# Fitting a nanobody to an acidic face of a phosphopantetheine-binding protein

How do you cover a patch of exposed hydrocarbon when carboxylates lie in and around it? That is the problem posed by this site on a phosphopantetheine-binding protein from Bacillota. Leucine and isoleucine side chains offer surface to bury, but the neighboring acidic groups are costly to strip of water unless they get a polar partner in return.

Target sequence: MKMQRETIRQKVQEIAGKLFINTEPLEGAPDNFVHTYRMTSIDVLEFLLAIESEYEFEFEDDCLNENTLTDLNLLLNLIEAALKKRIVL

Starting nanobody (VHH): QVQLVESGGGLVQPRGSLRLSCAASGFTISDYIMSWYRQAPGKEREMVSTILVSRGVINYSDSVKGRFTISRDNAKNTVYLHMNSLKPEDTAVYYCNANNMKQNPWGQGTQVTVSS

Computed backbone of the complex, before any changes:
Amino acid sequence: MKMQRETIRQKVQEIAGKLFINTEPLEGAPDNFVHTYRMTSIDVLEFLLAIESEYEFEFEDDCLNENTLTDLNLLLNLIEAALKKRIVL
Amino acid sequence: QVQLVESGGGLVQPRGSLRLSCAASGFTISDYIMSWYRQAPGKEREMVSTILVSRGVINYSDSVKGRFTISRDNAKNTVYLHMNSLKPEDTAVYYCNANNMKQNPWGQGTQVTVSS
Repeated sequence: MKMQRETIRQKVQEIAGKLFINTEPLEGAPDNFVHTYRMTSIDVLEFLLAIESEYEFEFEDDCLNENTLTDLNLLLNLIEAALKKRIVL
Repeated sequence: QVQLVESGGGLVQPRGSLRLSCAASGFTISDYIMSWYRQAPGKEREMVSTILVSRGVINYSDSVKGRFTISRDNAKNTVYLHMNSLKPEDTAVYYCNANNMKQNPWGQGTQVTVSS
């Protein structure tokens, strides 16, 4: 079990809950943020940018779309990869 | 004062073209997600296109993909919507929006009417 990955998962879910506090989450697809929060294209960008701010990195430009948010495991993989690149300061 | 002013709307024939402009004042668009929305009578407002200005990342709704093009001119602090192959279904008031997580100003809108 990777403690770092679970910490990232919890933080990402916390960010979504804060950004979309006025949206009742839909059930049925817990790993798909776009479904859960009925996200528009603006919501997708806001959420991805909030993640960038939390972890101080930038997603590749071709990841700034809804496809990055329909699979939580893909999202976590991208964040973990970005954080590994930042170990040299 | 923060302000967005849309222009370029009008009456156009089907399959025609139109360019909308959104001029921003009181802030620099480079720090914003700039968007076009539209609202037809009796319908909810819907997203048409977005651009993350700093990185040039663009998204379109499925209904306009391949027909509309969003662009920006940072020097003029302006965002454009080039609309081609216009259809009667595109008839709406078009609104410009800016969003930077703190501010979310809207323009007053510009009417686009596509008639047969």

Residues are numbered sequentially along each chain, not by an antibody scheme. All structures and binding outcomes here come from computational prediction and evaluation of the complexes, not from measurement.

In the starting model, the binder's I33, T50 and L52 rest on a helical stretch of the target that includes I42, L45 and L49. Binder R55 and V57 reach toward target D61 and L64, while binder N99 and M101 meet target E46. Each trial modifies the incumbent, meaning the best design so far, and is compared with it.

## Trial 1: L to F at position 52

With L to F at position 52, the nanobody is predicted to bind more weakly. The original leucine, in CDR2, packs against target L49. Phenylalanine is also hydrophobic, but its broad, rigid ring may not fit the same space. The variant has no reliable docked structure, so that explanation is an inference. L52 stays.

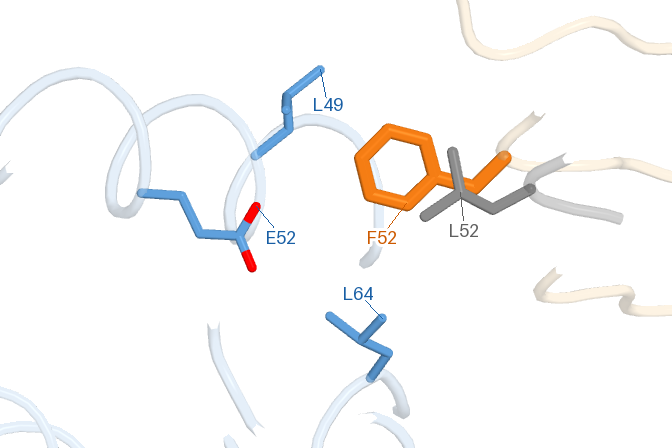
L to F at position 52 beside target L49, E52 and L64, with the old side chain in gray, the new one in orange and target residues in blue. Only one of the repeated predictions is pictured each time, with dashes for its possible hydrogen bonds; the text counts only contacts that most of the models share.

## Trial 2: R to L at position 55, N to Q at position 59

This pair of CDR2 substitutions is predicted to weaken binding. Binder R55 forms salt bridges with target E52 and D61, hydrogen-bonds to the backbone of F59, and packs against E58 and L64. Leucine can supply none of the polar interactions. Binder N59 only grazes target L45, L64 and N65, so losing the arginine is the likelier cause, but the pair doesn't isolate it and the new pose is uncertain.

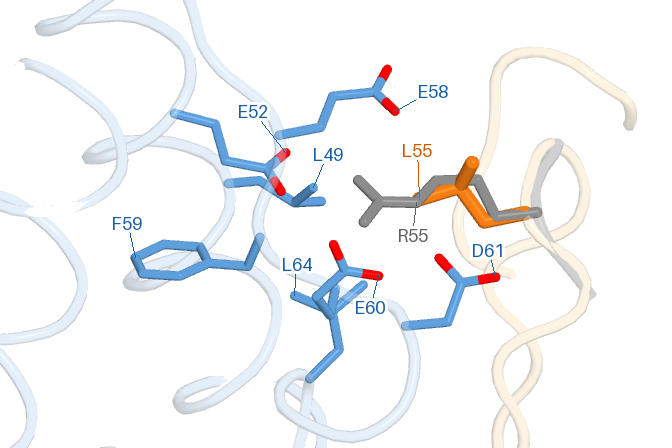
R to L at position 55, overlaid on the earlier pose, near target E52, E58, F59, D61 and L64.

## Trial 3: R to K at position 55

Lysine in place of R55 is also predicted to bind more weakly, and the starting design remains the incumbent. Although the variant can't be placed with confidence, this single substitution suggests that positive charge alone is not enough. Arginine's flat guanidinium donates hydrogen bonds in several directions, which probably lets it serve two target carboxylates and a backbone group at once. Lysine's compact amine covers less ground.

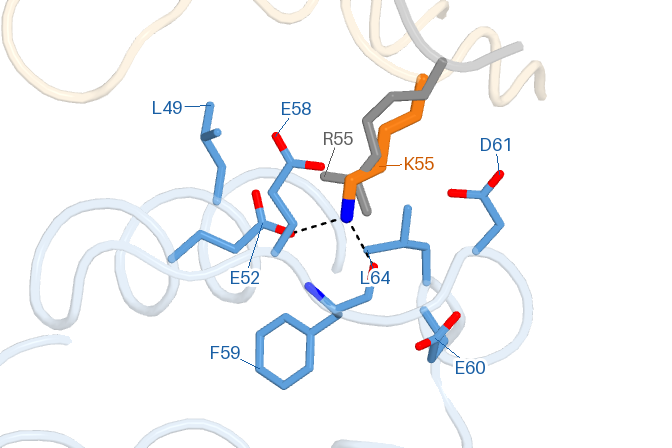
R to K at position 55, with target E52, E58, F59, D61 and L64.

## Trial 4: S to N at position 35, R to Q at position 55

The resulting design is predicted to bind more weakly. Binder S35, in CDR1, just brushes target I42, and asparagine offers that hydrocarbon a larger polar group. Glutamine at 55 can donate hydrogen bonds but cannot form the salt bridges to target E52 and D61. Either substitution could hurt, and no dependable pose emerges to help tell them apart.

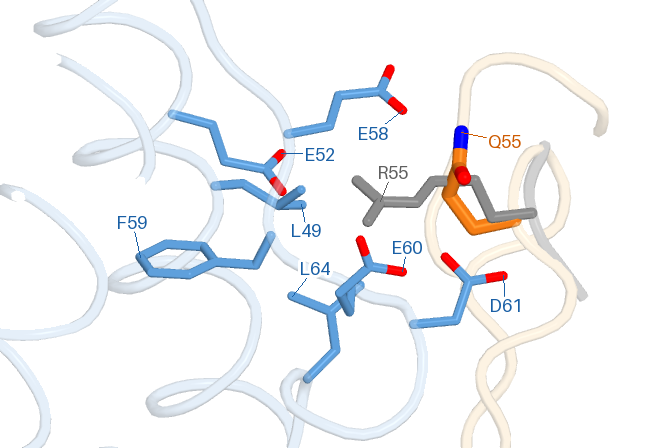
R to Q at position 55, superimposed on the earlier pose, near target E52, F59 and D61.

## Trial 5: T to M at position 50

Methionine at position 50 is predicted to bind about as tightly as threonine, so the incumbent stands. T50, in CDR2, packs against target I42. A longer, flexible hydrophobic side chain might seem a natural partner for isoleucine, but it brings no evident gain. Where the methionine would sit remains unresolved.

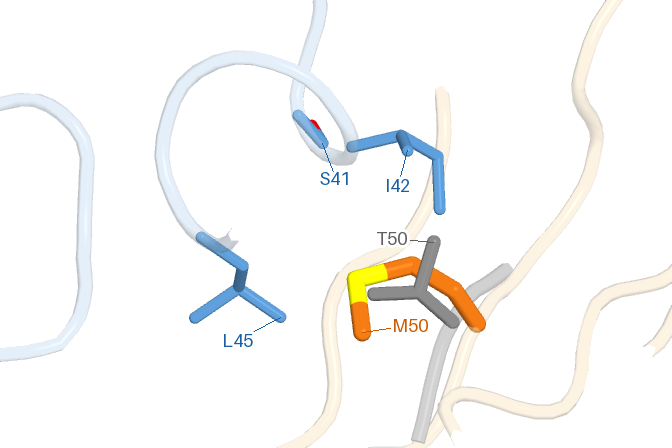
T to M at position 50, next to target S41, I42 and L45.

## Trial 6: L to V at position 52

Predicted binding is weaker with valine at 52. Valine is a carbon shorter than leucine and branches closer to the backbone, so it may fall short of target L49, though the model is too uncertain to show this. With both a larger and a smaller hydrophobe losing out, shape seems to matter here.

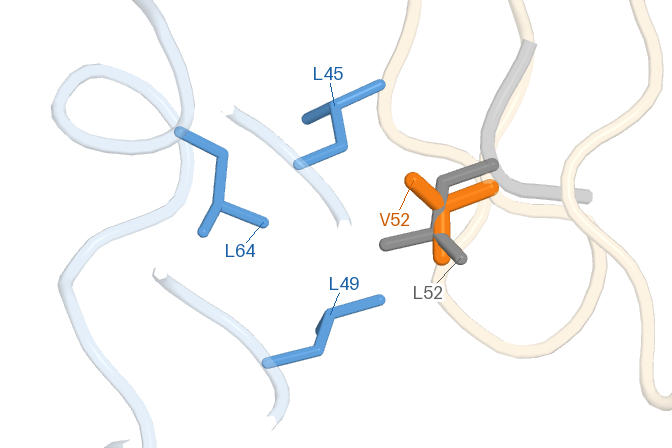
L to V at position 52, among target L45, L49 and L64.

## Trial 7: S to D at position 35, R to K at position 55

Combining these substitutions gives a design predicted to bind more weakly, with no trustworthy pose. Aspartate would put a negative charge where binder S35 skims target I42, an unpromising match on an already acidic surface. However, lysine at 55 is unfavorable by itself in trial 3, so the aspartate's own effect remains unknown.

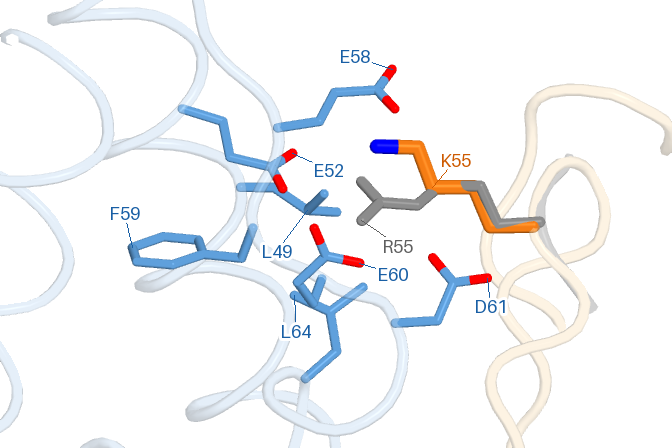
R to K at position 55, laid over the earlier pose, near target E52, F59 and D61.

## Trial 8: L to Y at position 52

The tyrosine variant is predicted to bind more weakly, and L52 is again retained. As with phenylalanine, an aromatic ring replaces the leucine that meets target L49, and the complex is poorly defined. The added hydroxyl offers no rescue, consistent with a spot shaped for leucine.

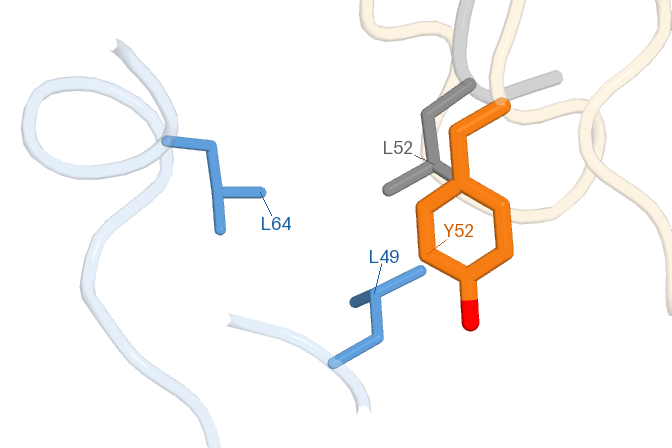
L to Y at position 52, with target L49 and L64.

## Trial 9: T to H at position 50

With histidine at 50, the nanobody is predicted to bind much more tightly. Threonine packs only against target I42. Histidine keeps that contact, adds packing against S41 and L45, and hydrogen-bonds to S41. The imidazole presents both a flat face for hydrocarbon and nitrogens for a polar partner. That combination plausibly explains why it helps where methionine makes no difference. The H50 design becomes the incumbent.

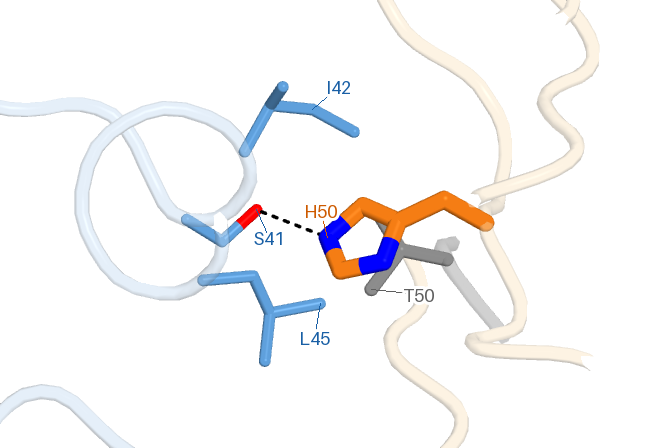
T to H at position 50, alongside target S41, I42 and L45.

## Trial 10: I to Y at position 33

Tyrosine at 33 is predicted to make binding much weaker. Binder I33, in CDR1, packs against target L45 and L49, a compact aliphatic group against two leucines. A long aromatic side chain may prop the surfaces apart, although there is no well-supported pose in which to check for a clash. I33 stays.

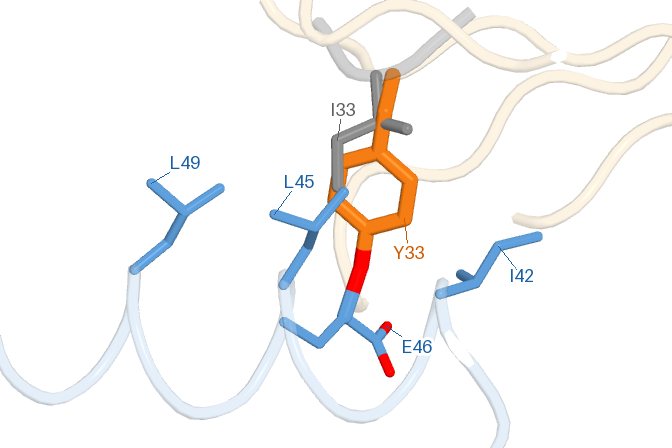
I to Y at position 33, facing target I42, L45, E46 and L49.

## Trial 11: V to P at position 57, N to V at position 99

This double substitution is predicted to bind much more weakly than the incumbent. Binder V57 packs against target D61 and L64, and proline could distort the CDR2 backbone close to R55. In CDR3, valine cannot keep the hydrogen bond that N99 makes to target E46. The variant doesn't dock convincingly, and the loss can't be assigned to either substitution alone.

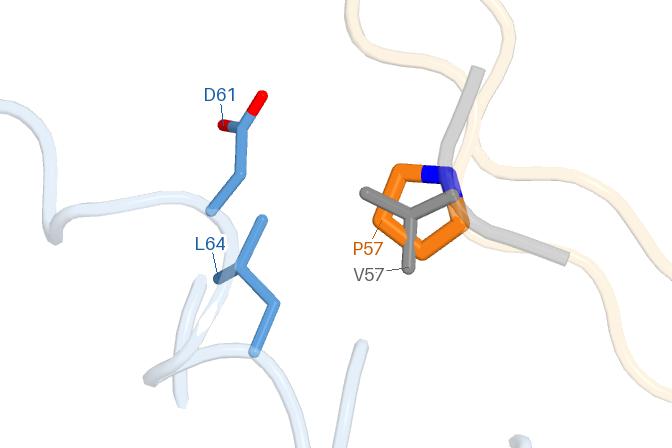
V to P at position 57, near target D61 and L64.

## Trial 12: L to M at position 52, N to Y at position 59

Much weaker binding is predicted for this pair. Methionine trades the branched leucine against target L49 for a flexible, linear chain. Tyrosine adds considerable bulk at 59, where the incumbent's asparagine has only a glancing contact with target S41. Earlier trials make position 52 a suspect, but the pose is unresolved and the tyrosine may contribute too.

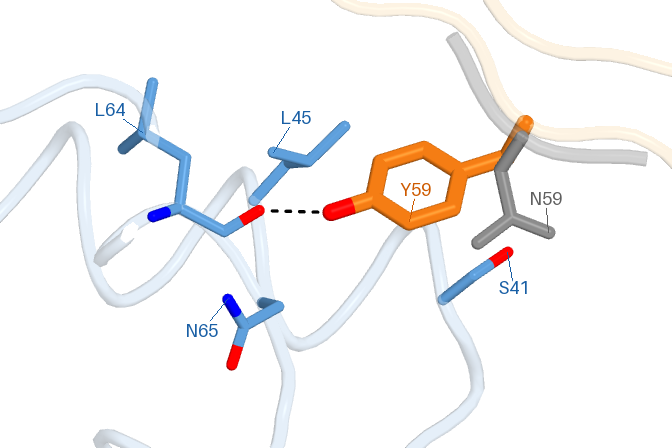
N to Y at position 59, with target S41, L45, L64 and N65.

## Trial 13: Y to F at position 32, N to D at position 99

The design carrying both substitutions is predicted to bind more tightly, and it becomes the incumbent. The contacts don't explain why. Position 32, in CDR1, has no consistent target contact as either tyrosine or phenylalanine. At 99, a hydrogen bond to target E46 gives way to a negative charge close to that same carboxylate, which would ordinarily be repulsive. Both substitutions are carried forward, though neither can be credited individually.

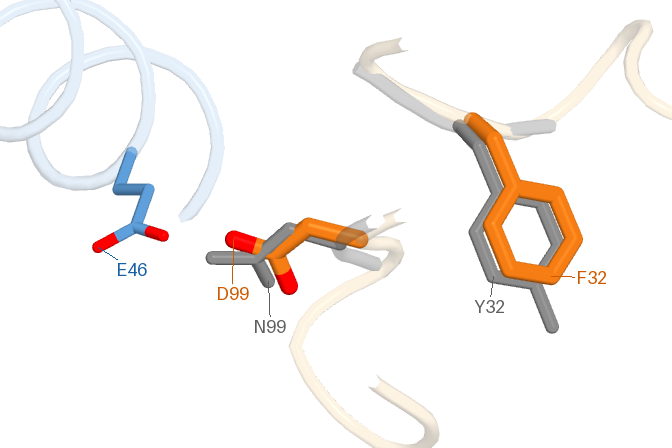
N to D at position 99 and Y to F at position 32, shown with target E46.

## Trial 14: S to V at position 35

Valine at 35 is predicted to tighten binding further. Serine's marginal contact with target I42 becomes proper packing, while binder Y37 loses its contact with that residue. Replacing a small polar group with a branched hydrocarbon probably gives the isoleucine a better-matched neighbor, enough to outweigh the loss. V35 joins the incumbent.

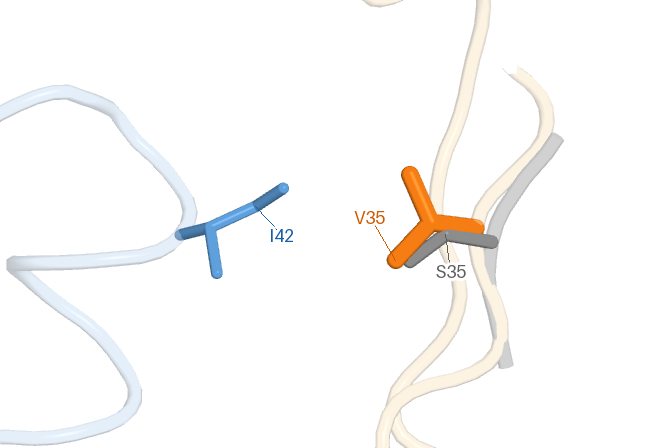
S to V at position 35, beside target I42.

## Trial 15: H to T at position 50

With threonine restored at 50, the nanobody is predicted to bind much more weakly. The hydrogen bond to target S41 disappears along with the packing against S41 and L45, leaving only I42. This mirrors trial 9 and indicates that the histidine still matters with F32, V35 and D99 in place. H50 is kept.

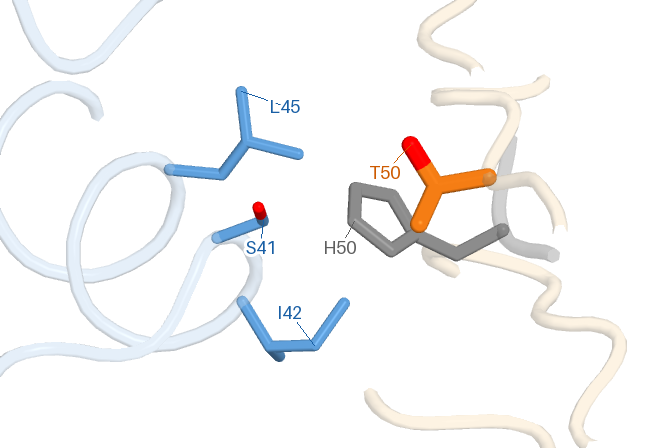
H to T at position 50, with target S41, I42 and L45.

## Trial 16: D to R at position 99

Predicted binding is essentially unchanged by this charge reversal, so D99 stays. Locally, arginine looks attractive: it turns the like-charge approach to target E46 into a salt bridge and packs against I42. Elsewhere, though, binder R55 loses its packing against target L64, and binder M101 loses its packing against E46. The gains and losses may cancel, a good reason to inspect the whole interface after adding a salt bridge.

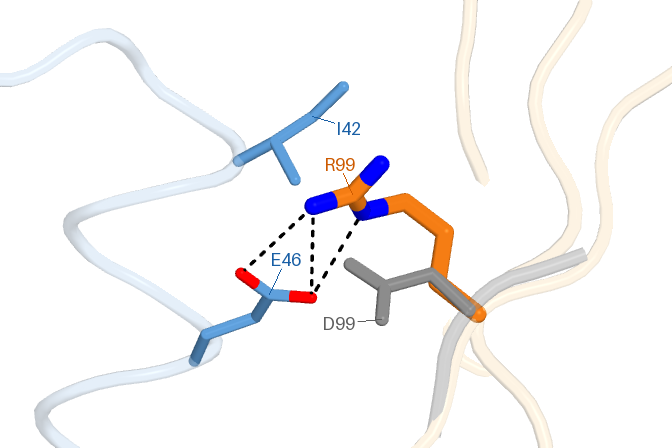
D to R at position 99, near target I42 and E46.

## Trial 17: I to W at position 33

The tryptophan variant is predicted to bind much more weakly. In the incumbent, I33 packs against target L45, whereas the variant has no credible placement on the target. Tyrosine fares similarly, so the simplest reading is that this position lacks room for a large aromatic group.

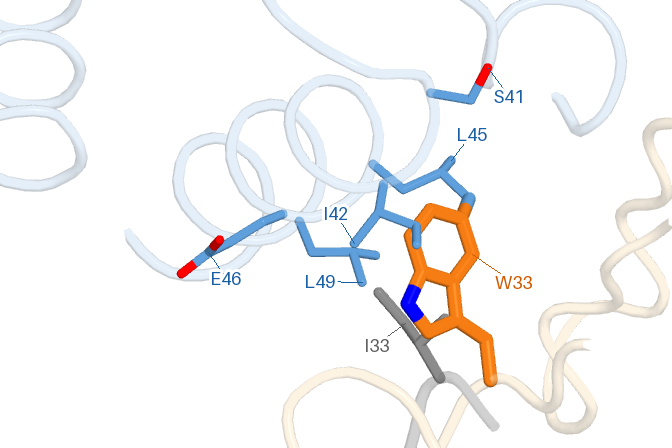
I to W at position 33, opposite target S41, I42, L45, E46 and L49.

## Trial 18: V to F at position 57

Phenylalanine at 57 is predicted to weaken binding sharply, and V57 is retained. Valine packs against target D61 and L64, while the ring keeps L64 and exchanges D61 for L45. Binder M101 gains a contact with target L49, but binder R55 no longer packs against E58. The ring may shift the interface and disturb the arginine's fit, though these contact changes don't clearly account for so large a loss.

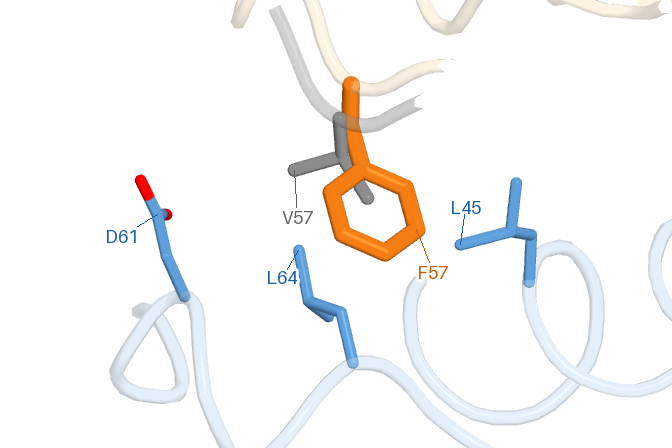
V to F at position 57, among target L45, D61 and L64.

## The final design

The best design is the one from trial 14. It carries Y to F at position 32, S to V at position 35, T to H at position 50 and N to D at position 99. It is predicted to bind much more tightly than the starting nanobody, and its interface is modelled with confidence.

Final sequence: QVQLVESGGGLVQPRGSLRLSCAASGFTISDFIMVWYRQAPGKEREMVSHILVSRGVINYSDSVKGRFTISRDNAKNTVYLHMNSLKPEDTAVYYCNADNMKQNPWGQGTQVTVSS

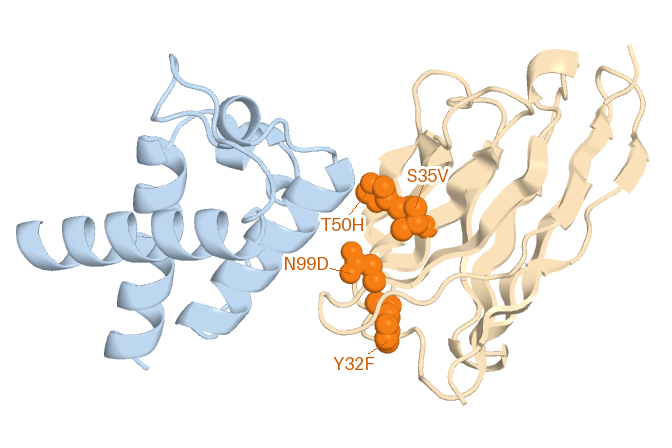
The whole final complex, with the target in pale blue, the binder in pale orange and the side chains that differ from the start as orange spheres.

## What this target wants from a binder

The predictions favor two well-matched polar contacts in CDR2. Histidine at binder position 50 hydrogen-bonds to target S41 while packing against I42 and L45. Arginine at 55 bridges target E52 and D61 and reaches the F59 backbone, and even lysine is a poorer substitute.

Around these, the predictions favor modest aliphatic side chains: binder I33 on target L45, V35 on I42, L52 on L49, and V57 on D61 and L64. Aromatic replacements at 33, 52 and 57 are all predicted to weaken binding, as is shortening L52 to valine.

The preference near target E46 is less settled. Binder M101 packs there but is never varied, aspartate and arginine at 99 come out about level, and D99 is never separated from F32. The safest course by these predictions is to keep H50 and R55, match the hydrophobic patch with side chains of the right size, and avoid adding bulk simply to bury more surface.